# A nanobody against a Lysobacter resolvase N-terminal domain

The starting design is a 117-residue nanobody that sets all three CDR loops against its target, a resolvase N-terminal domain protein from Lysobacter. All structures and binding outcomes here come from a model's predictions, and none is measured in an experiment.

Target sequence: MDPFIIPPTDPREPLRIAMYCQTLWADTDFIGYQKTVITDTLRRCADVPPVLSTYIDNGYCANTQIRPDFQRLLLDVAARKIDVIAVCDWGRLATTDADMGQLLRFFYQHDTLVIECKTTPARLVLLAA

Starting nanobody: QVQLVESGGGLVQSGDSLRLSCTASGRVFIIYIIGWYRQAPGKRRELVADITRRGSTRYADSVKGRFTISRDNTKDTVYLQMNSLKPEDTAVYYCNAKLFFTGENYWGKGTQVTVSS

Numbering runs sequentially along each chain, without an antibody scheme. The binder's CDR2 supplies polar contacts to the target's Arg12, Glu13, Asp83 and Asp111. CDR1 and CDR3 lay aromatic side chains on a greasier surface that includes the target's Pro7, Leu15, Tyr108 and Leu113. Each design is made from, and compared with, the best so far, called the template.

## The Glu13 contacts and the aromatic side chains

The first design is T52S+F101L, and its predicted effect is negative. In the template, binder Thr52 hydrogen-bonds to and packs on target Glu13, while binder Phe101 rests on target Asp2 and Leu124. Both replacements are smaller and may give up useful packing, but the model cannot place the variant confidently, so the cause stays open.

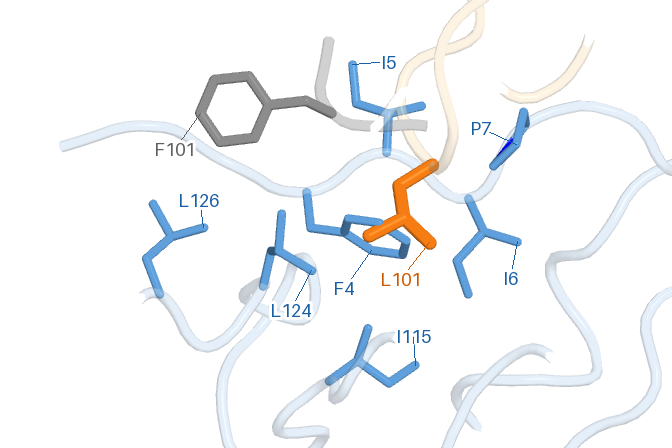
F101L laid onto the template's pose, with the old side chain gray, the new one orange and target residues, including Phe4, Ile5 and Leu124, blue. Throughout, dashed lines are the polar contacts of just the one model drawn; the text follows the consensus of the predictions, so the two can differ.

With F29L+R54F, the modelled interface deteriorates sharply, and no reliable pose emerges. Binder Phe29 normally covers target Tyr108, Leu113 and Leu126. Binder Arg54 forms salt bridges with target Glu13 and Asp83 and a hydrogen bond to the backbone of Pro14. A phenyl ring can make none of these polar side-chain contacts, a plausible source of the loss.

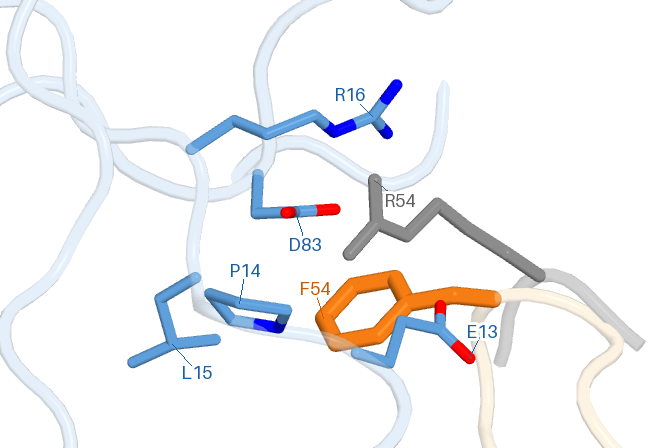
R54F laid onto the template's pose, beside target Glu13, Pro14, Arg16 and Asp83.

I30V+R54L is predicted to impair binding. Binder Ile30 only grazes target Leu124 in this template, so trimming it removes little obvious contact. Leucine at 54, however, has no charge to offer target Glu13 or Asp83. That makes it the likelier culprit, although the variant's placement is too uncertain to check.

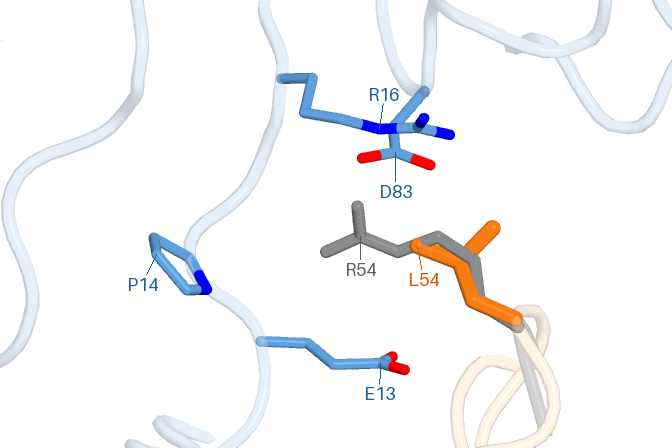
R54L with target Glu13, Pro14, Arg16 and Asp83.

S56Y+F100W is less likely to bind, by the model. Binder Ser56 sits at the fringe of target Arg12 and Glu13, while binder Phe100 nestles among target Phe4, Pro7, Leu15 and Leu113. Both substitutions add bulk, and tryptophan may crowd a site that phenylalanine already fills. No trustworthy pose is available to confirm this.

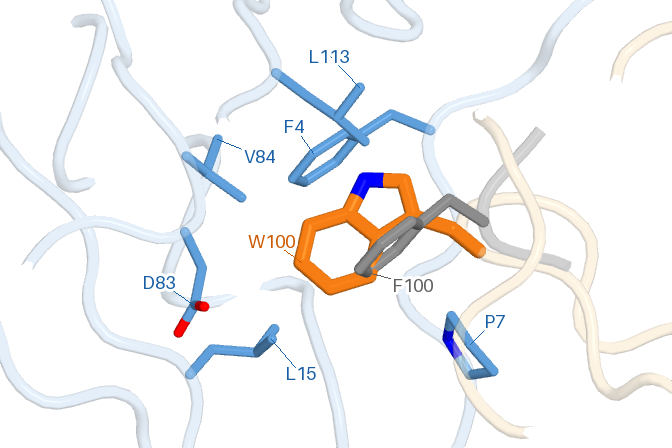
F100W among target Phe4, Pro7, Leu15 and Leu113.

## Around the target's Tyr108, Asp111 and Arg12

F29N+R53K leaves predicted binding about the same, and the template stays. Binder Asn29 gives up the phenylalanine's packing on target Leu113 and Leu126, but keeps touching Tyr108 and hydrogen-bonds to its backbone. Binder Lys53 reproduces the arginine's packing on target Asp111 and its hydrogen bond to that backbone. A new polar contact may be offsetting the lost hydrophobic surface.

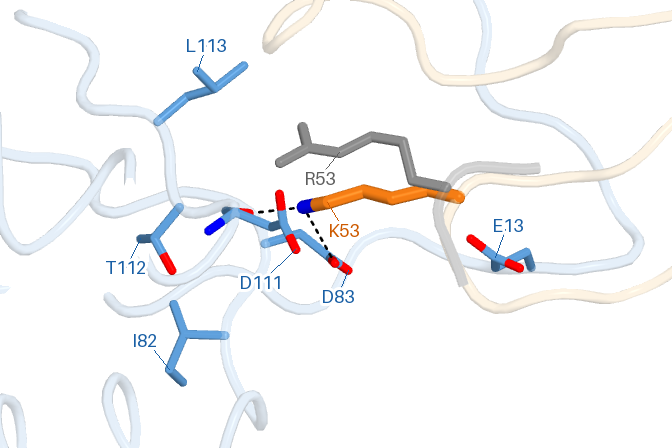
R53K near target Glu13, Asp83 and Asp111.

For R58T+L99F, the predicted effect is negative, and the docking becomes uncertain. Binder Arg58 lies against target Arg12, so removing its like charge might seem helpful. Yet arginines can stack, and threonine is probably too short to keep that packing. The extra bulk at binder position 99, where leucine merely brushes target Pro7, could equally be responsible.

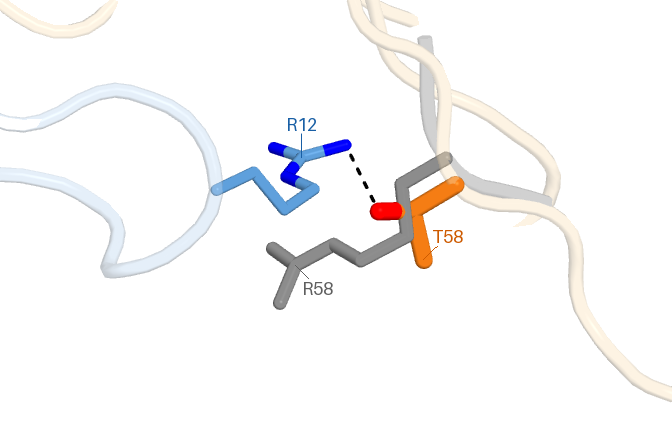
R58T beside target Arg12.

The modelled interface also deteriorates with F29V+I33D, which has no dependable pose. Valine offers less surface than binder Phe29 to target Tyr108, Leu113 and Leu126. Binder Ile33 packs on target Asp10, so aspartate there would bring two negative charges together. Since position 29 has tolerated asparagine, repulsion at 33 is a reasonable suspect.

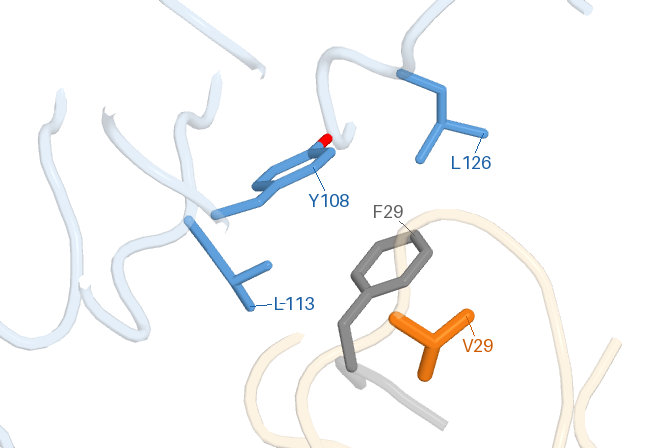
F29V facing target Tyr108, Leu113 and Leu126.

D50F+S56I is far less likely to bind, by the model, which settles on no clear arrangement. The design removes the salt bridge between binder Asp50 and target Arg12, and turns binder Ser56, at the edge of Arg12 and Glu13, hydrophobic. Two greasy side chains probably suit this charged loop poorly.

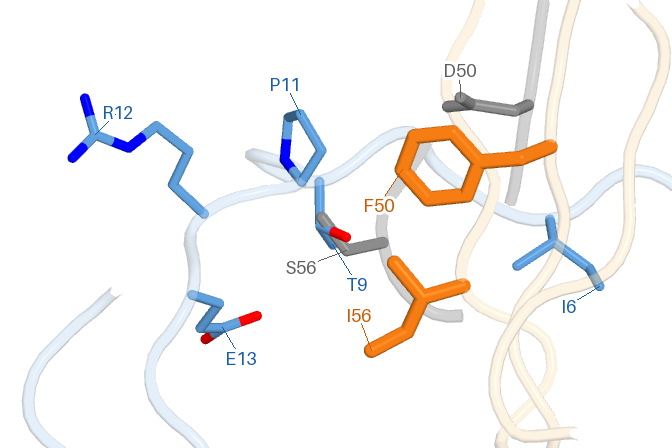
D50F+S56I near target Pro11, Arg12 and Glu13.

## The rim of CDR2 and the hydrophobic face of CDR3

S56H+T102D is predicted to improve binding and becomes the template. Where serine hardly made contact, binder His56 packs on target Arg12 and hydrogen-bonds to Glu13. Binder Asp102, like the threonine before it, only skims target Ile5. Elsewhere, the binder's framework Lys75 gains a salt bridge with target Asp111, though it also nears the like-charged Arg80. Histidine's reach and polarity offer an explanation, but neither substitution is tested alone.

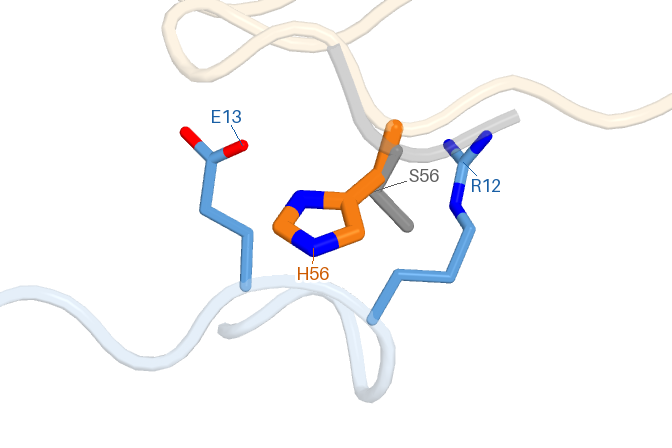
S56H with target Arg12 and Glu13.

T52H+F100H has a strongly negative predicted effect, leaving the complex without a convincing pose. Histidine may be too large to reproduce binder Thr52's close hydrogen bond with target Glu13. At binder position 100, it puts a polar ring where phenylalanine met target Leu15 and Leu113, which offer no side-chain hydrogen-bond partners. Either mismatch could contribute.

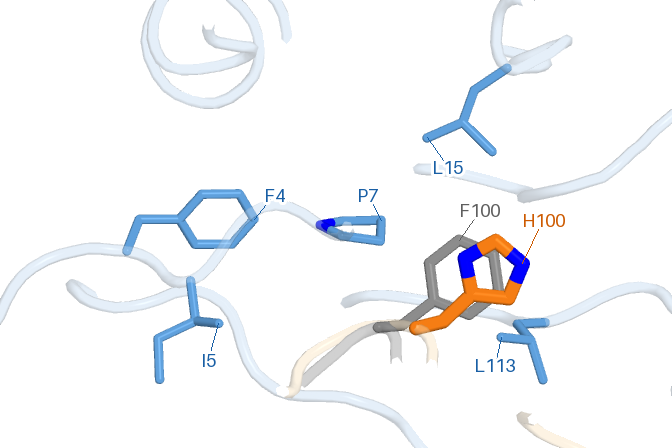
F100H among target Phe4, Pro7, Leu15 and Leu113.

With H56S+F101L, predicted binding is essentially unchanged, so the template is kept. Binder Ser56 still touches target Glu13 but loses histidine's hydrogen bond to it and the packing on Arg12. Binder Leu101 contacts target Leu124, whereas this template's phenylalanine contacts Asp2. The changes might cancel, or both might be minor. The tolerance of leucine here also casts suspicion on T52S in the first design, although the templates differ.

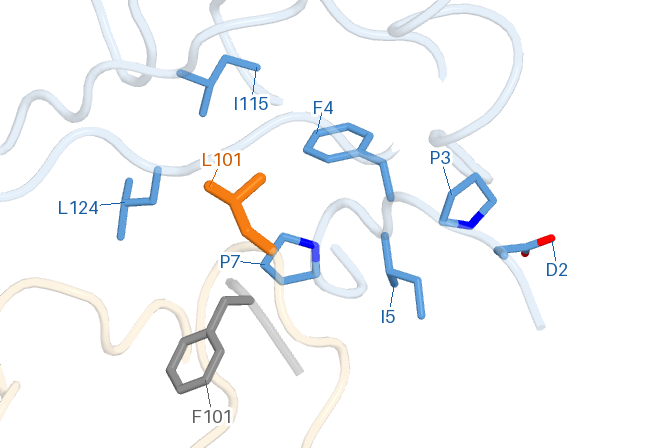
F101L with target Asp2, Phe4, Ile115 and Leu124.

The modelled interface improves with R53K+F100I, and both substitutions are carried forward. Binder Lys53 keeps the arginine's contacts with target Glu13 and Asp111 and adds a salt bridge to Asp83, despite lying near the positive Arg16. Binder Ile100 retains only target Leu15 from the phenylalanine's wider set of partners.

CDR1 rearranges too. Binder Val28 now packs on target Tyr108 and Leu126, binder Phe29 trades its packing on Tyr108 and Leu113 for a backbone hydrogen bond to Tyr108, and binder Tyr32 leaves target Pro7. R53K brought no net gain when paired with F29N, so the benefit may depend on the smaller residue at 100 letting the loops resettle.

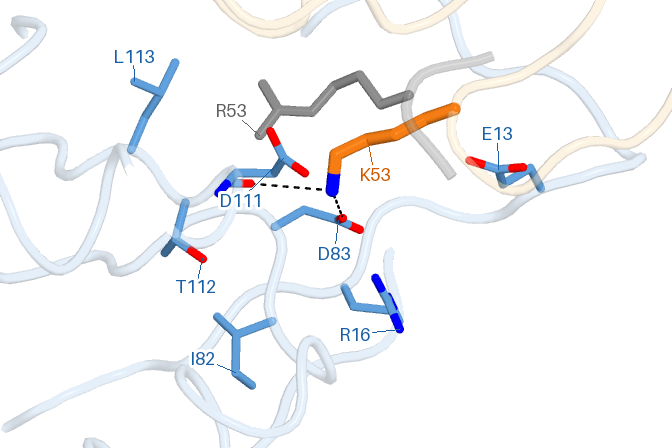
R53K with target Glu13, Arg16, Asp83 and Asp111.

## The charged loops and the neighbouring strands

D50S+R54F is predicted to impair binding severely, and the model finds no firm placement. Serine cannot keep binder Asp50's salt bridge to target Arg12, and phenylalanine cannot keep binder Arg54's to Glu13. The design thus removes complementary charges from two adjacent target residues, a likely reason for so large a drop.

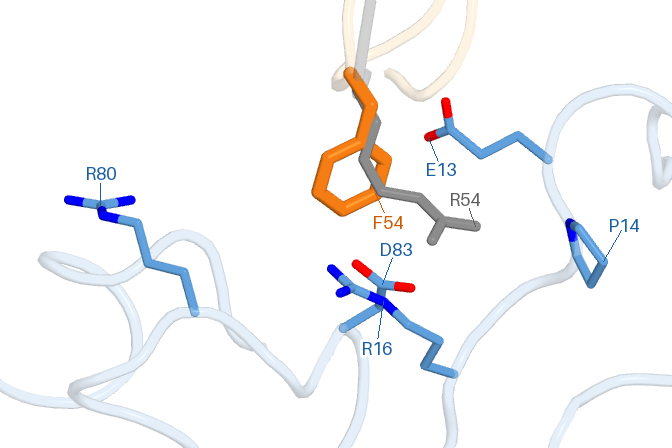
R54F laid onto the template's pose, near target Glu13, Pro14, Arg16 and Asp83.

I30E+K53N is much less likely to bind, by the model. Once peripheral, binder Ile30 packs on target Tyr108, Asp111, Thr112 and Leu113 in the current template. Glutamate would push a negative charge into this partly hydrophobic site, next to Asp111. Asparagine at binder position 53 also forfeits the salt bridge to target Asp83. With the pose unresolved, both explanations remain inferences.

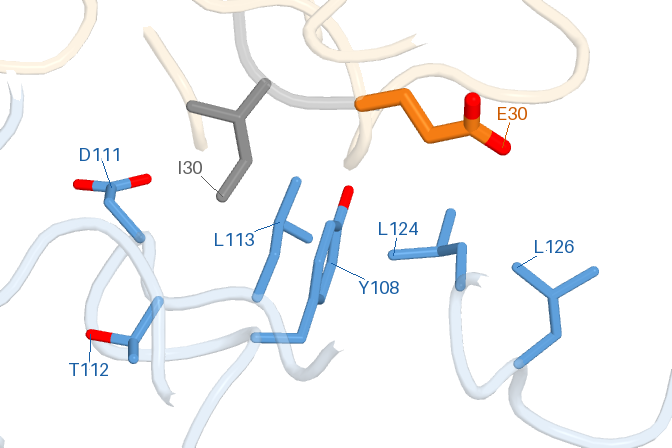
I30E facing target Tyr108, Asp111, Thr112 and Leu113.

For I33E+K53H, the predicted effect is again strongly negative, with no credible docking. Like aspartate earlier, glutamate in place of binder Ile33 would confront target Asp10 with its own charge. Histidine is shorter than binder Lys53 and mostly neutral, so it is probably a poor partner for target Asp83.

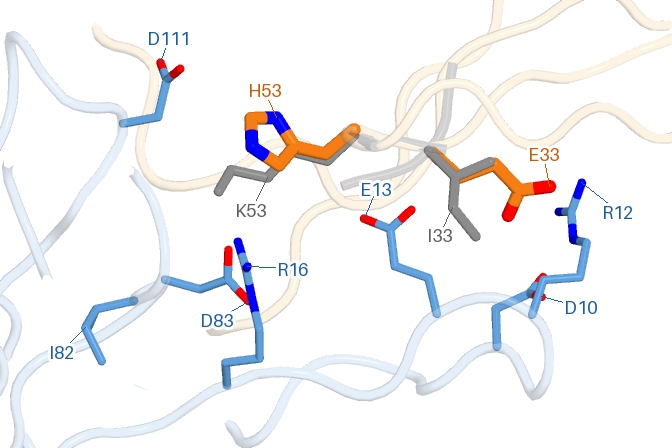
I33E+K53H laid onto the template's pose, near target Asp10, Glu13, Asp83 and Asp111.

R54W+R58D makes the modelled interface deteriorate greatly and leaves its geometry in doubt. Aspartate in place of binder Arg58 could in principle attract target Arg12, but any such benefit is not enough. Tryptophan removes binder Arg54's salt bridge to target Glu13. Every uncharged replacement at 54 so far accompanies a loss, which points to the arginine's importance, though each comes with a second substitution.

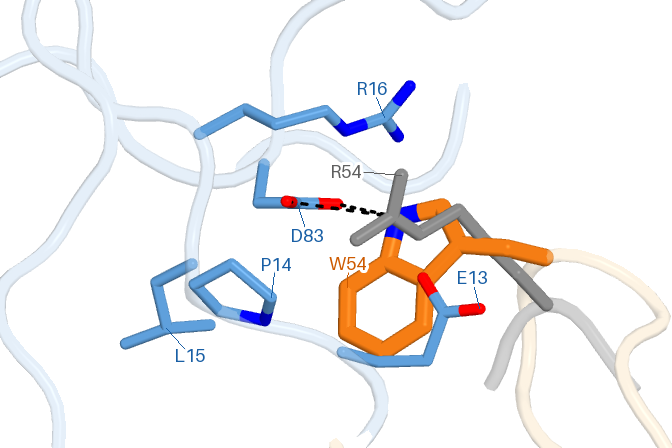
R54W beside target Glu13, Pro14, Arg16 and Asp83.

F101M+G103P has a positive predicted effect and becomes the template. Binder Phe101 had packed on target Phe4, Leu113 and Leu124, with a backbone hydrogen bond to Ile5. Met101 instead reaches target Ile6 and the strand residues Val84 and Ile115, perhaps because its flexible chain fits where a rigid ring cannot. Binder Gly103 only skirted target Ile5 and Pro8, and Pro103 makes no lasting contact. Proline might help by stiffening CDR3, but the two contributions cannot be separated.

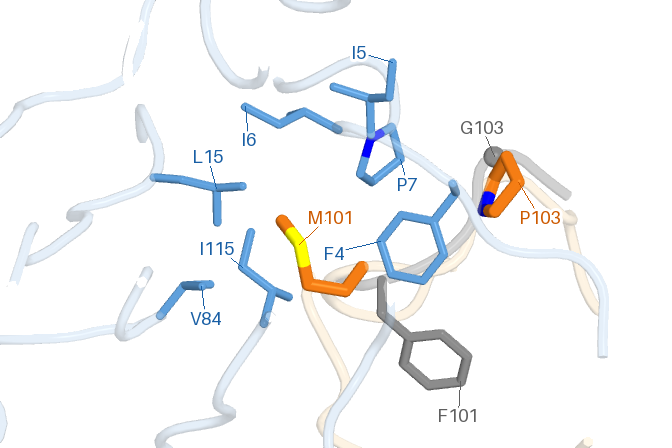
F101M+G103P with target Ile5, Ile6, Val84 and Ile115.

## The interface as a whole

The best design carries R53K+S56H+F100I+F101M+T102D+G103P. By the model, it is far more likely to bind than the starting nanobody, and its interface is predicted with confidence.

Final nanobody: QVQLVESGGGLVQSGDSLRLSCTASGRVFIIYIIGWYRQAPGKRRELVADITKRGHTRYADSVKGRFTISRDNTKDTVYLQMNSLKPEDTAVYYCNAKLIMDPENYWGKGTQVTVSS

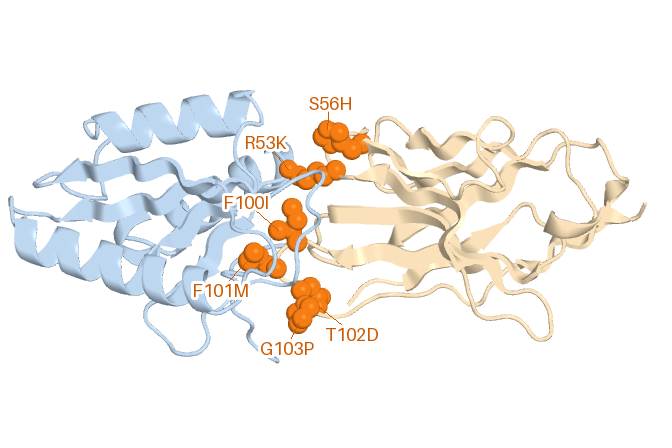
The whole final complex, with the target pale blue, the binder pale orange and the side chains that differ from the start as orange spheres.

The predictions favor a charged, hydrogen-bonding CDR2. Binder Asp50 pairs with target Arg12, while a small polar Thr52 and a long positive Arg54 engage target Glu13. Binder Lys53 reaches target Asp83 and the backbone of Asp111, with framework Lys75 supplying a salt bridge to Asp111. Binder His56 and Arg58 both lie against target Arg12, although the histidine may be dispensable.

Around this polar centre, the model favors moderately sized hydrophobic side chains. Binder Ile100 meets target Leu15 and Leu113, and Met101 meets Ile6, Val84 and Ile115. In CDR1, Val28 and Ile30 cover target Tyr108 and its neighbours, Ile33 rests on target Asp10, and Tyr32 hydrogen-bonds to the backbone of Asp10 and Glu13.

The predictions argue against removing the charges at binder positions 50, 53 and 54, placing acids at 30 or 33, altering Thr52 or Arg58, and putting tryptophan or histidine at 100. Because the substitutions come in pairs, these preferences are most persuasive where several designs agree, as they do for Arg54.